Mutating a nanobody against dihydroneopterin aldolase

Target, dihydroneopterin aldolase from Betaproteobacteria: MSVRMIARGIAVEMYVGIRDFEYQTPQTVIVNVEAEAALAYRPRDIGECLDYTRMCDFVHAWKDRPHTELVETLLFDVVEFCFADARVTRVDVEILKPTVIAQADAVGVGMRVTRADYQQLRVNRSAT

Starting nanobody, numbered sequentially: QVQLVESGGGLVQAGGSLRLSCAASGLDFEYHSLGWFRQAPGKEREFVAAITFVGDTEYADSVKGRFTISRDNSKNTQYLQMNSLKPEDTAVYYCAASGTSSIRRERYYGYWGQGTQVTVSS

Predicted structure:
Amino acid sequence: MSVRMIARGIAVEMYVGIRDFEYQTPQTVIVNVEAEAALAYRPRDIGECLDYTRMCDFVHAWKDRPHTELVETLLFDVVEFCFADARVTRVDVEILKPTVIAQADAVGVGMRVTRADYQQLRVNRSAT
Amino acid sequence: QVQLVESGGGLVQAGGSLRLSCAASGLDFEYHSLGWFRQAPGKEREFVAAITFVGDTEYADSVKGRFTISRDNSKNTQYLQMNSLKPEDTAVYYCAASGTSSIRRERYYGYWGQGTQVTVSS
Repeated sequence: MSVRMIARGIAVEMYVGIRDFEYQTPQTVIVNVEAEAALAYRPRDIGECLDYTRMCDFVHAWKDRPHTELVETLLFDVVEFCFADARVTRVDVEILKPTVIAQADAVGVGMRVTRADYQQLRVNRSAT
Repeated sequence: QVQLVESGGGLVQAGGSLRLSCAASGLDFEYHSLGWFRQAPGKEREFVAAITFVGDTEYADSVKGRFTISRDNSKNTQYLQMNSLKPEDTAVYYCAASGTSSIRRERYYGYWGQGTQVTVSS
């Protein structure tokens, strides 16, 4: 038995990307995230385990970051934030920049990460 | 407006201890990684310690085992406990905040305090 926290369309204005104009003007970044957790045998803890309000607050704090060159940095931070709860077994995250390319409504990158994948990602990030 | 204010610096003899504090206003520490950097006269500013937004800590090799970083999000404050101080630890210590879990390089930190002087005499 599992439960999913779902937060779609979390919008934040921030400086992101490597193109010249991206350093001068903030862009709207859209985060879609889903975190799956094993249901604990303590039903009173379910709401505390998967709090989408905290996820929204975390993303909104990105407005305070210095310029972020790689969107992948943002993906890893969402994964890290979600897996801080030991019950989380899988995270699906995507980060989109709307209307950046004339042929698309939005473009971006995403990740699907299990807890096993996360452990490997932590090893790689701690080496940098 | 965001402000980070360091306190707890001063003069201490070698082998002694100091505890630095950094309090924030205008910024919620709960969603930020926090760091300490230091700069000795004539040298580049260097990483000392950091704690991520999920509680993971890192230390420079030169301070590992002697310094401990911690945070109290309810007081919007971080701390650096510095034990077994050496004259080489003499520097201005800067509090910093970042939104990312990449925490060793100063370029990842968007907010900085004014610094507090730590002087370790022999």

Every structure and binding outcome here was computed, not measured.

1. S101H changed a CDR3 serine that hydrogen-bonded to the target's Asp77. Compared with the starting design, it was predicted to enhance affinity, and it was carried forward. Histidine kept the Asp77 bonds and added packing on the target's Thr73, Phe76 and Glu80, probably filling space that serine had left empty.

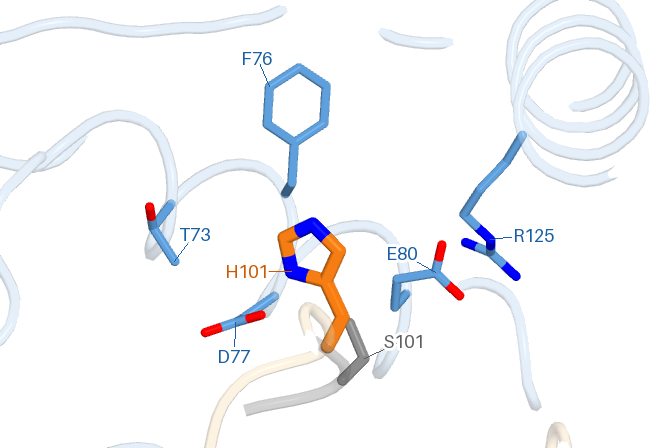
S101H near target Thr73, Phe76, Asp77 and Glu80, with the old side chain gray, the new one orange and target residues blue. These views use one predicted model apiece and draw its polar contacts as dashes; the discussion ignores those that don't recur across predictions.

2. T100S altered the neighboring threonine, also hydrogen-bonded to the target's Asp77. Scoring placed its predicted binding far below the best design so far. No reliable pose emerged. Serine retains the hydroxyl, so threonine's methyl may have helped fill space or steady the loop.

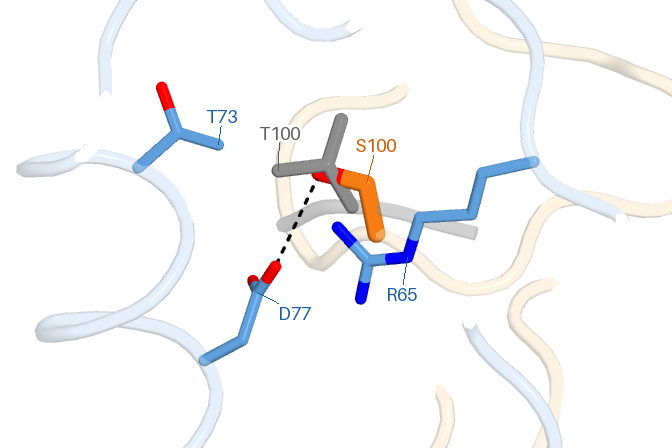
T100S beside target Arg65, Thr73 and Asp77.

3. G99A and G110L replaced two CDR3 glycines, the first bonded through its backbone to the target's Arg65, the second grazing Pro66. The pair left the nanobody a much weaker predicted binder, with no dependable placement. Crowding was a plausible cause, but neither mutation was tested alone.

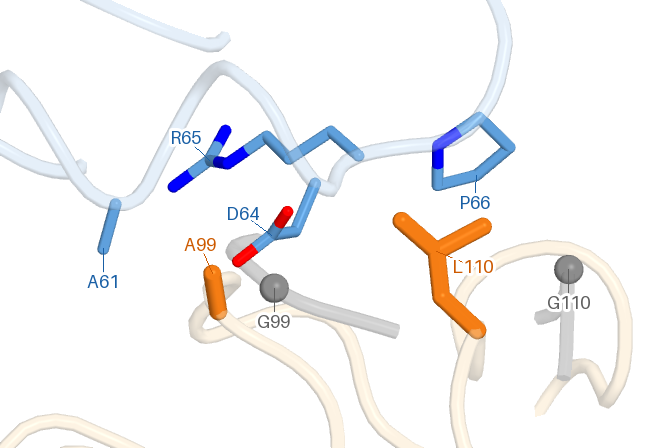
G99A and G110L with target Ala61, Asp64, Arg65 and Pro66.

4. Y108D replaced a CDR3 tyrosine that only brushed the target's Pro66. The modelled mutant gripped about as firmly as the best design so far and was not kept. Aspartate made no lasting target contact, suggesting that the ring had contributed little.

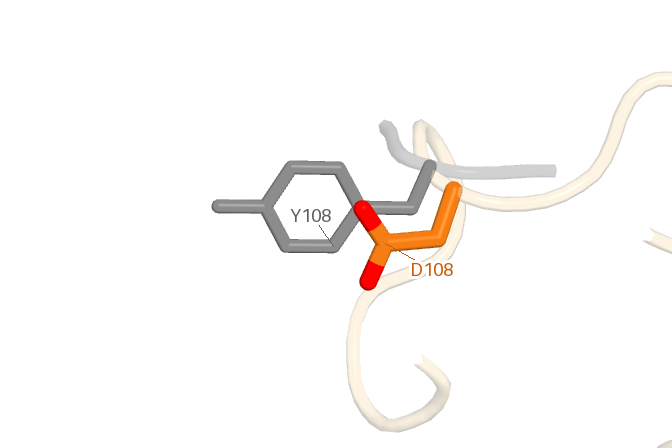
Y108D, with no target residue near enough to draw.

5. Y108A and Y109F changed adjacent CDR3 tyrosines, both at the fringe of the target's Pro66. Predicted affinity turned out lower. Both replacements still skimmed Pro66. Elsewhere, the nanobody's Tyr31 lost its packing on target Ala61 while other contacts formed, which did not clearly explain the drop.

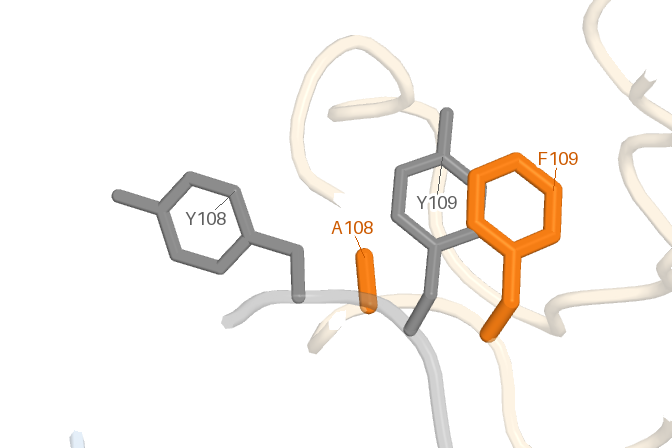
Y108A and Y109F, with no target residue within drawing range.

6. H32Y and H101Y replaced a CDR1 histidine lightly touching the target's Ala61, Asp64 and Arg65, and the CDR3 histidine bonded to Asp77. Swapped into the best design so far, they severely impaired predicted binding. The complex could not be modelled confidently; either larger ring might have been a poor fit.

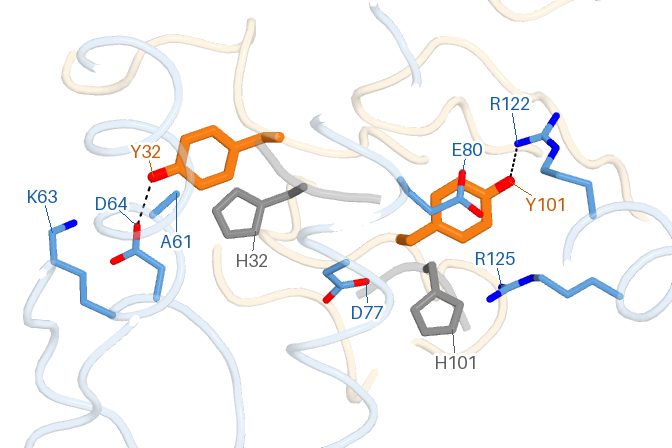
H32Y and H101Y with target Ala61, Asp64, Asp77 and Glu80.

7. Y31F removed the hydroxyl from a CDR1 tyrosine lying against the target's Asp57, Phe58, Ala61 and Phe81. It was predicted to roughly preserve affinity, and tyrosine stayed. Phenylalanine touched the same four residues, so the ring seemed to do the work on this largely hydrophobic patch.

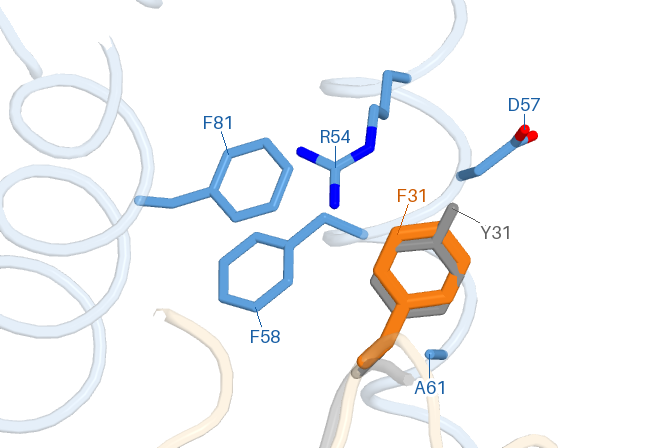
Y31F among target Asp57, Phe58, Ala61 and Phe81.

8. H101N replaced the histidine that bonded to the target's Asp77 and packed on Thr73, Phe76 and Glu80. Its computed binding ranked far below the best design so far. No trustworthy pose was found. Asparagine can donate hydrogen bonds, but perhaps matched neither histidine's ring packing nor serine's compact bonding geometry.

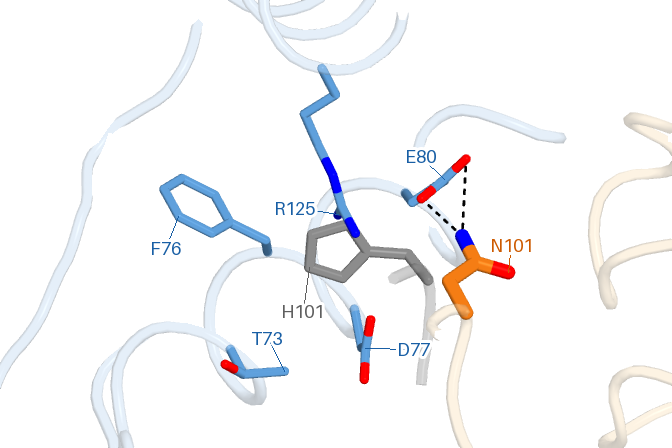
H101N facing target Thr73, Phe76, Asp77 and Glu80.

9. G99S added a side chain where the nanobody's backbone bonded to the target's Arg65. It left an about equally good predicted binder and was not adopted. Serine packed on target Ala61, Trp62 and Arg65, but the backbone bond disappeared, so gains and losses may have cancelled.

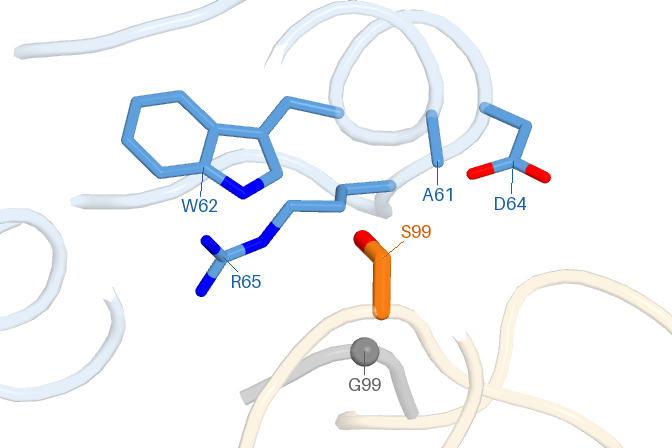
G99S with target Ala61, Trp62, Asp64 and Arg65.

10. I103L and G110A changed two CDR3 residues: an isoleucine without steady target contact and the glycine grazing the target's Pro66. Together they yielded a firmer predicted grip and were carried forward. Alanine packed on Pro66, while leucine made no steady contact. The nanobody's Ser98 gained a bond to the target's Asp64 backbone, and its Gly99 and Thr100 lost their bonds to Arg65 and Asp77. The new methyl may have reseated the loop, though its effect was not isolated.

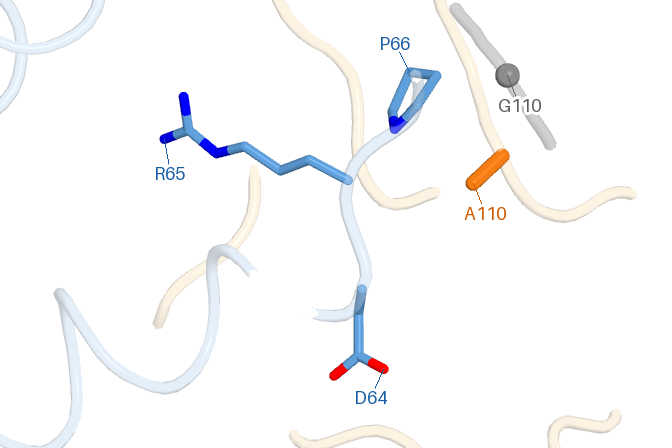
G110A next to target Asp64, Arg65 and Pro66.

11. F53R and Y108F replaced a CDR2 phenylalanine nestled against the target's Phe58, Asp77, Glu80 and Phe81, and the tyrosine now brushing Pro66 and Glu69. Computed affinity came out far lower, without a credible pose. Since position 108 had tolerated aspartate, the likelier cause was trading an aromatic ring for a charge beside two target phenylalanines.

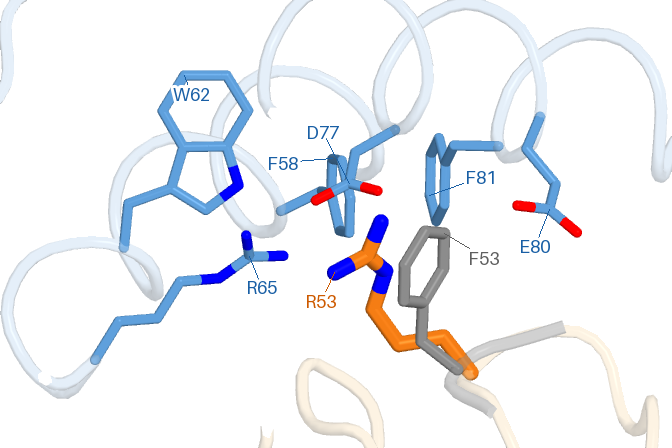
F53R laid onto the earlier design's pose, near target Phe58, Asp77, Glu80 and Phe81.

12. Y109D and A110Q changed the tyrosine skimming the target's Pro66 and the alanine packed against it. Introduced into the best design so far, they sharply impaired predicted binding. Placement became uncertain. Glutamine may have been too large, as leucine possibly was, or losing the ring at 109 may have unsettled CDR3.

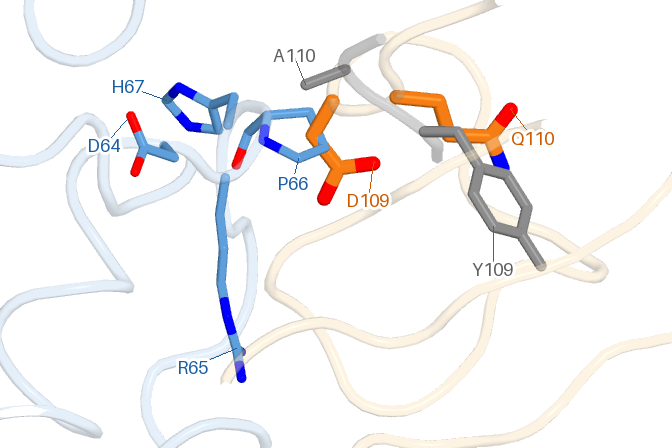
Y109D and A110Q on the earlier design's pose, with target Asp64, Arg65, Pro66 and His67.

13. V54D replaced a CDR2 valine resting on the target's Glu80 and Ala84. It was predicted to reduce affinity greatly. No convincing pose remained, probably because aspartate removed hydrophobic packing and brought a negative charge up to Glu80.

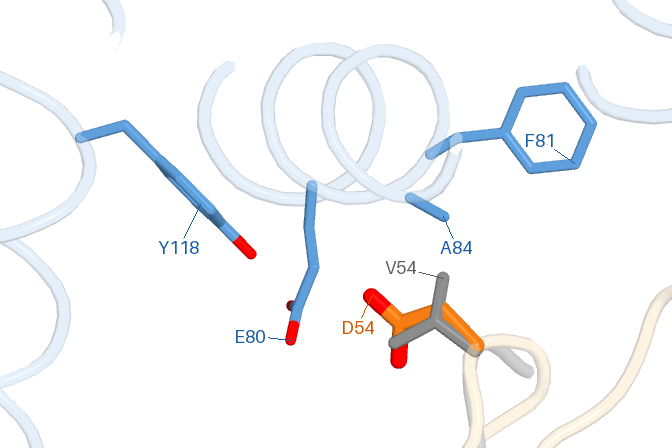
V54D on the earlier design's pose, beside target Glu80, Phe81 and Ala84.

14. Y31K and Y109N removed the ring covering the target's Asp57, Phe58, Ala61 and Phe81, and the one near Pro66. Scoring put predicted binding well beneath the best design so far. The nanobody had no reliable placement. Lysine probably suited the aromatic patch poorly, though the change at 109 could have contributed.

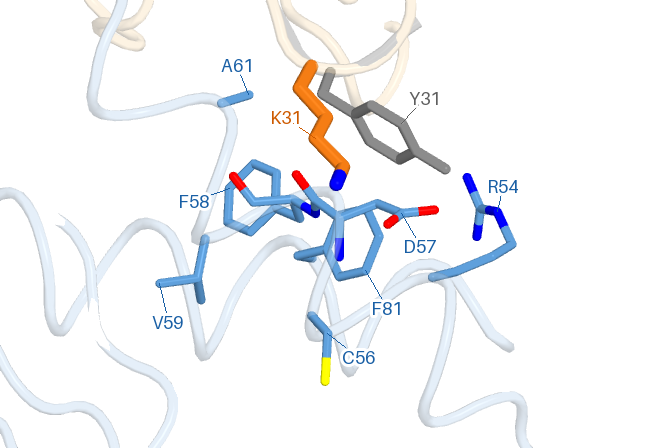
Y31K on the earlier design's pose, near target Asp57, Phe58, Ala61 and Phe81.

15. Y109W enlarged the ring at the edge of the target's Pro66. The nanobody remained about as good a predicted binder, and tyrosine was retained. Tryptophan also just grazed Pro66, so its extra surface apparently went unused.

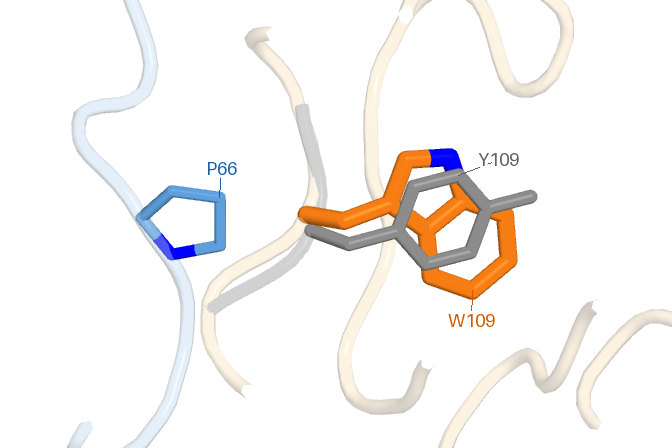
Y109W near target Pro66.

16. Y108D was tried again, now alongside Leu103 and Ala110, replacing a tyrosine that lightly touched the target's Pro66 and Glu69. This time the modelled mutant gripped more firmly and was carried forward. Aspartate only brushed Pro66, while the nanobody's His32 gained packing on target Asp64. The benefit seemed indirect and dependent on the surrounding loop.

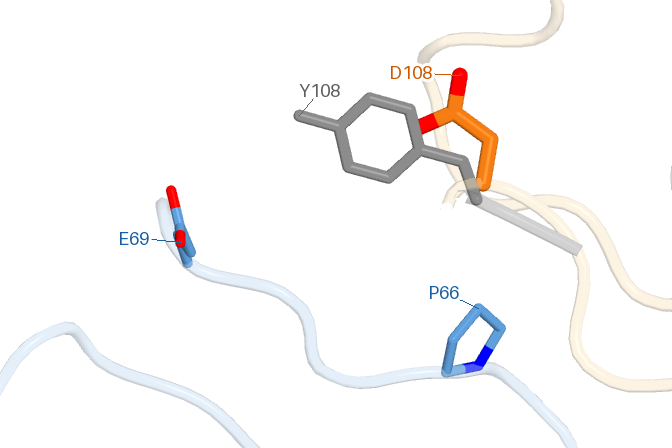
Y108D with target Pro66 and Glu69.

17. H32K and G55D replaced the histidine now packed on the target's Ala61 and Asp64, and a CDR2 glycine without steady target contact. Predicted affinity turned out higher, and both were kept. Lysine preserved the packing and added a salt bridge to Asp64, whereas the new aspartate found no steady partner. The bridge was the likelier explanation, but the mutations were never separated.

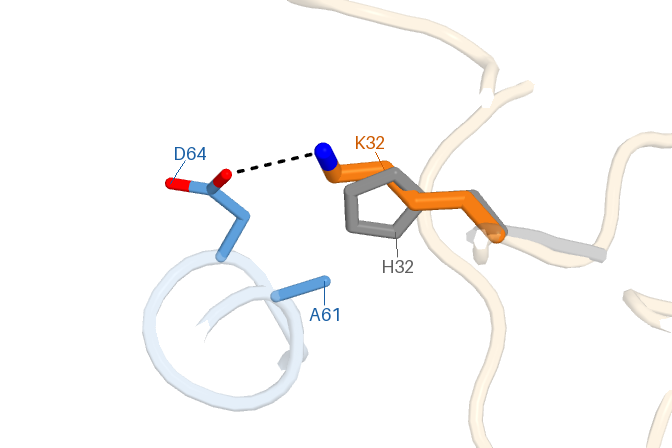
H32K beside target Ala61 and Asp64.

18. T100I changed the threonine that by now packed on the target's Pro66. Placed in the best design so far, it impaired predicted binding. Isoleucine touched both Arg65 and Pro66, so extra contact was not enough. Given the serine result, this position may have needed threonine's particular combination of small branch and hydroxyl.

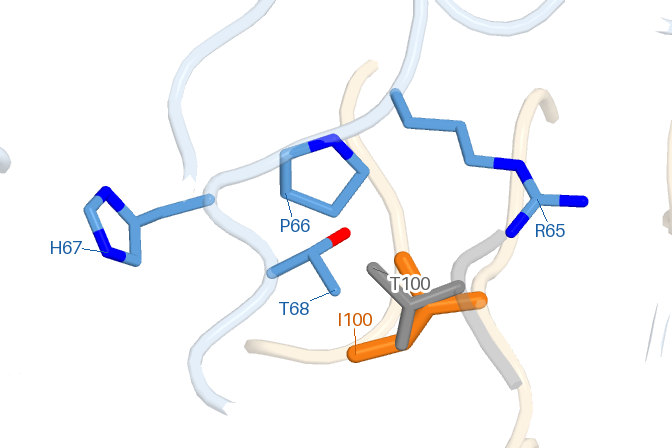
T100I with target Arg65, Pro66, His67 and Thr68.

The best design overall was mutant 17, carrying H32K, G55D, S101H, I103L, Y108D and G110A. It had a confidently modelled interface and was predicted to bind far better than the starting nanobody.

Final sequence: QVQLVESGGGLVQAGGSLRLSCAASGLDFEYKSLGWFRQAPGKEREFVAAITFVDDTEYADSVKGRFTISRDNSKNTQYLQMNSLKPEDTAVYYCAASGTHSLRRERDYAYWGQGTQVTVSS

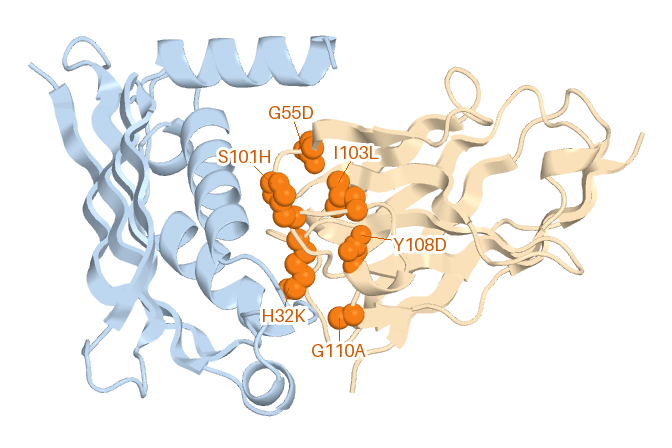
The final complex, with the target pale blue, the nanobody pale orange and side chains that differ from the start as orange spheres.

For this target, the predictions favor aromatic rings at nanobody positions 31 and 53, covering the target's Phe58 and Phe81, with a small hydrophobic residue at 54 against Ala84. They favor histidine at 101 to pack and hydrogen-bond at the target's Asp77, and threonine at 100 beside Pro66. Lysine at 32, pairing with target Asp64, and alanine at 110 also look favorable, although each arrived with a second mutation. The nanobody's Glu30 and Asp56 formed salt bridges with the target's Arg54 and Arg122 in both the starting and final models, but were never varied.

The predictions argue against a negative charge at nanobody position 54, serine or isoleucine at 100, and asparagine at 101. Less certainly, because the evidence came from double mutants, they disfavor positive charges at 31 and 53, long side chains at 110, and losing the ring at 109.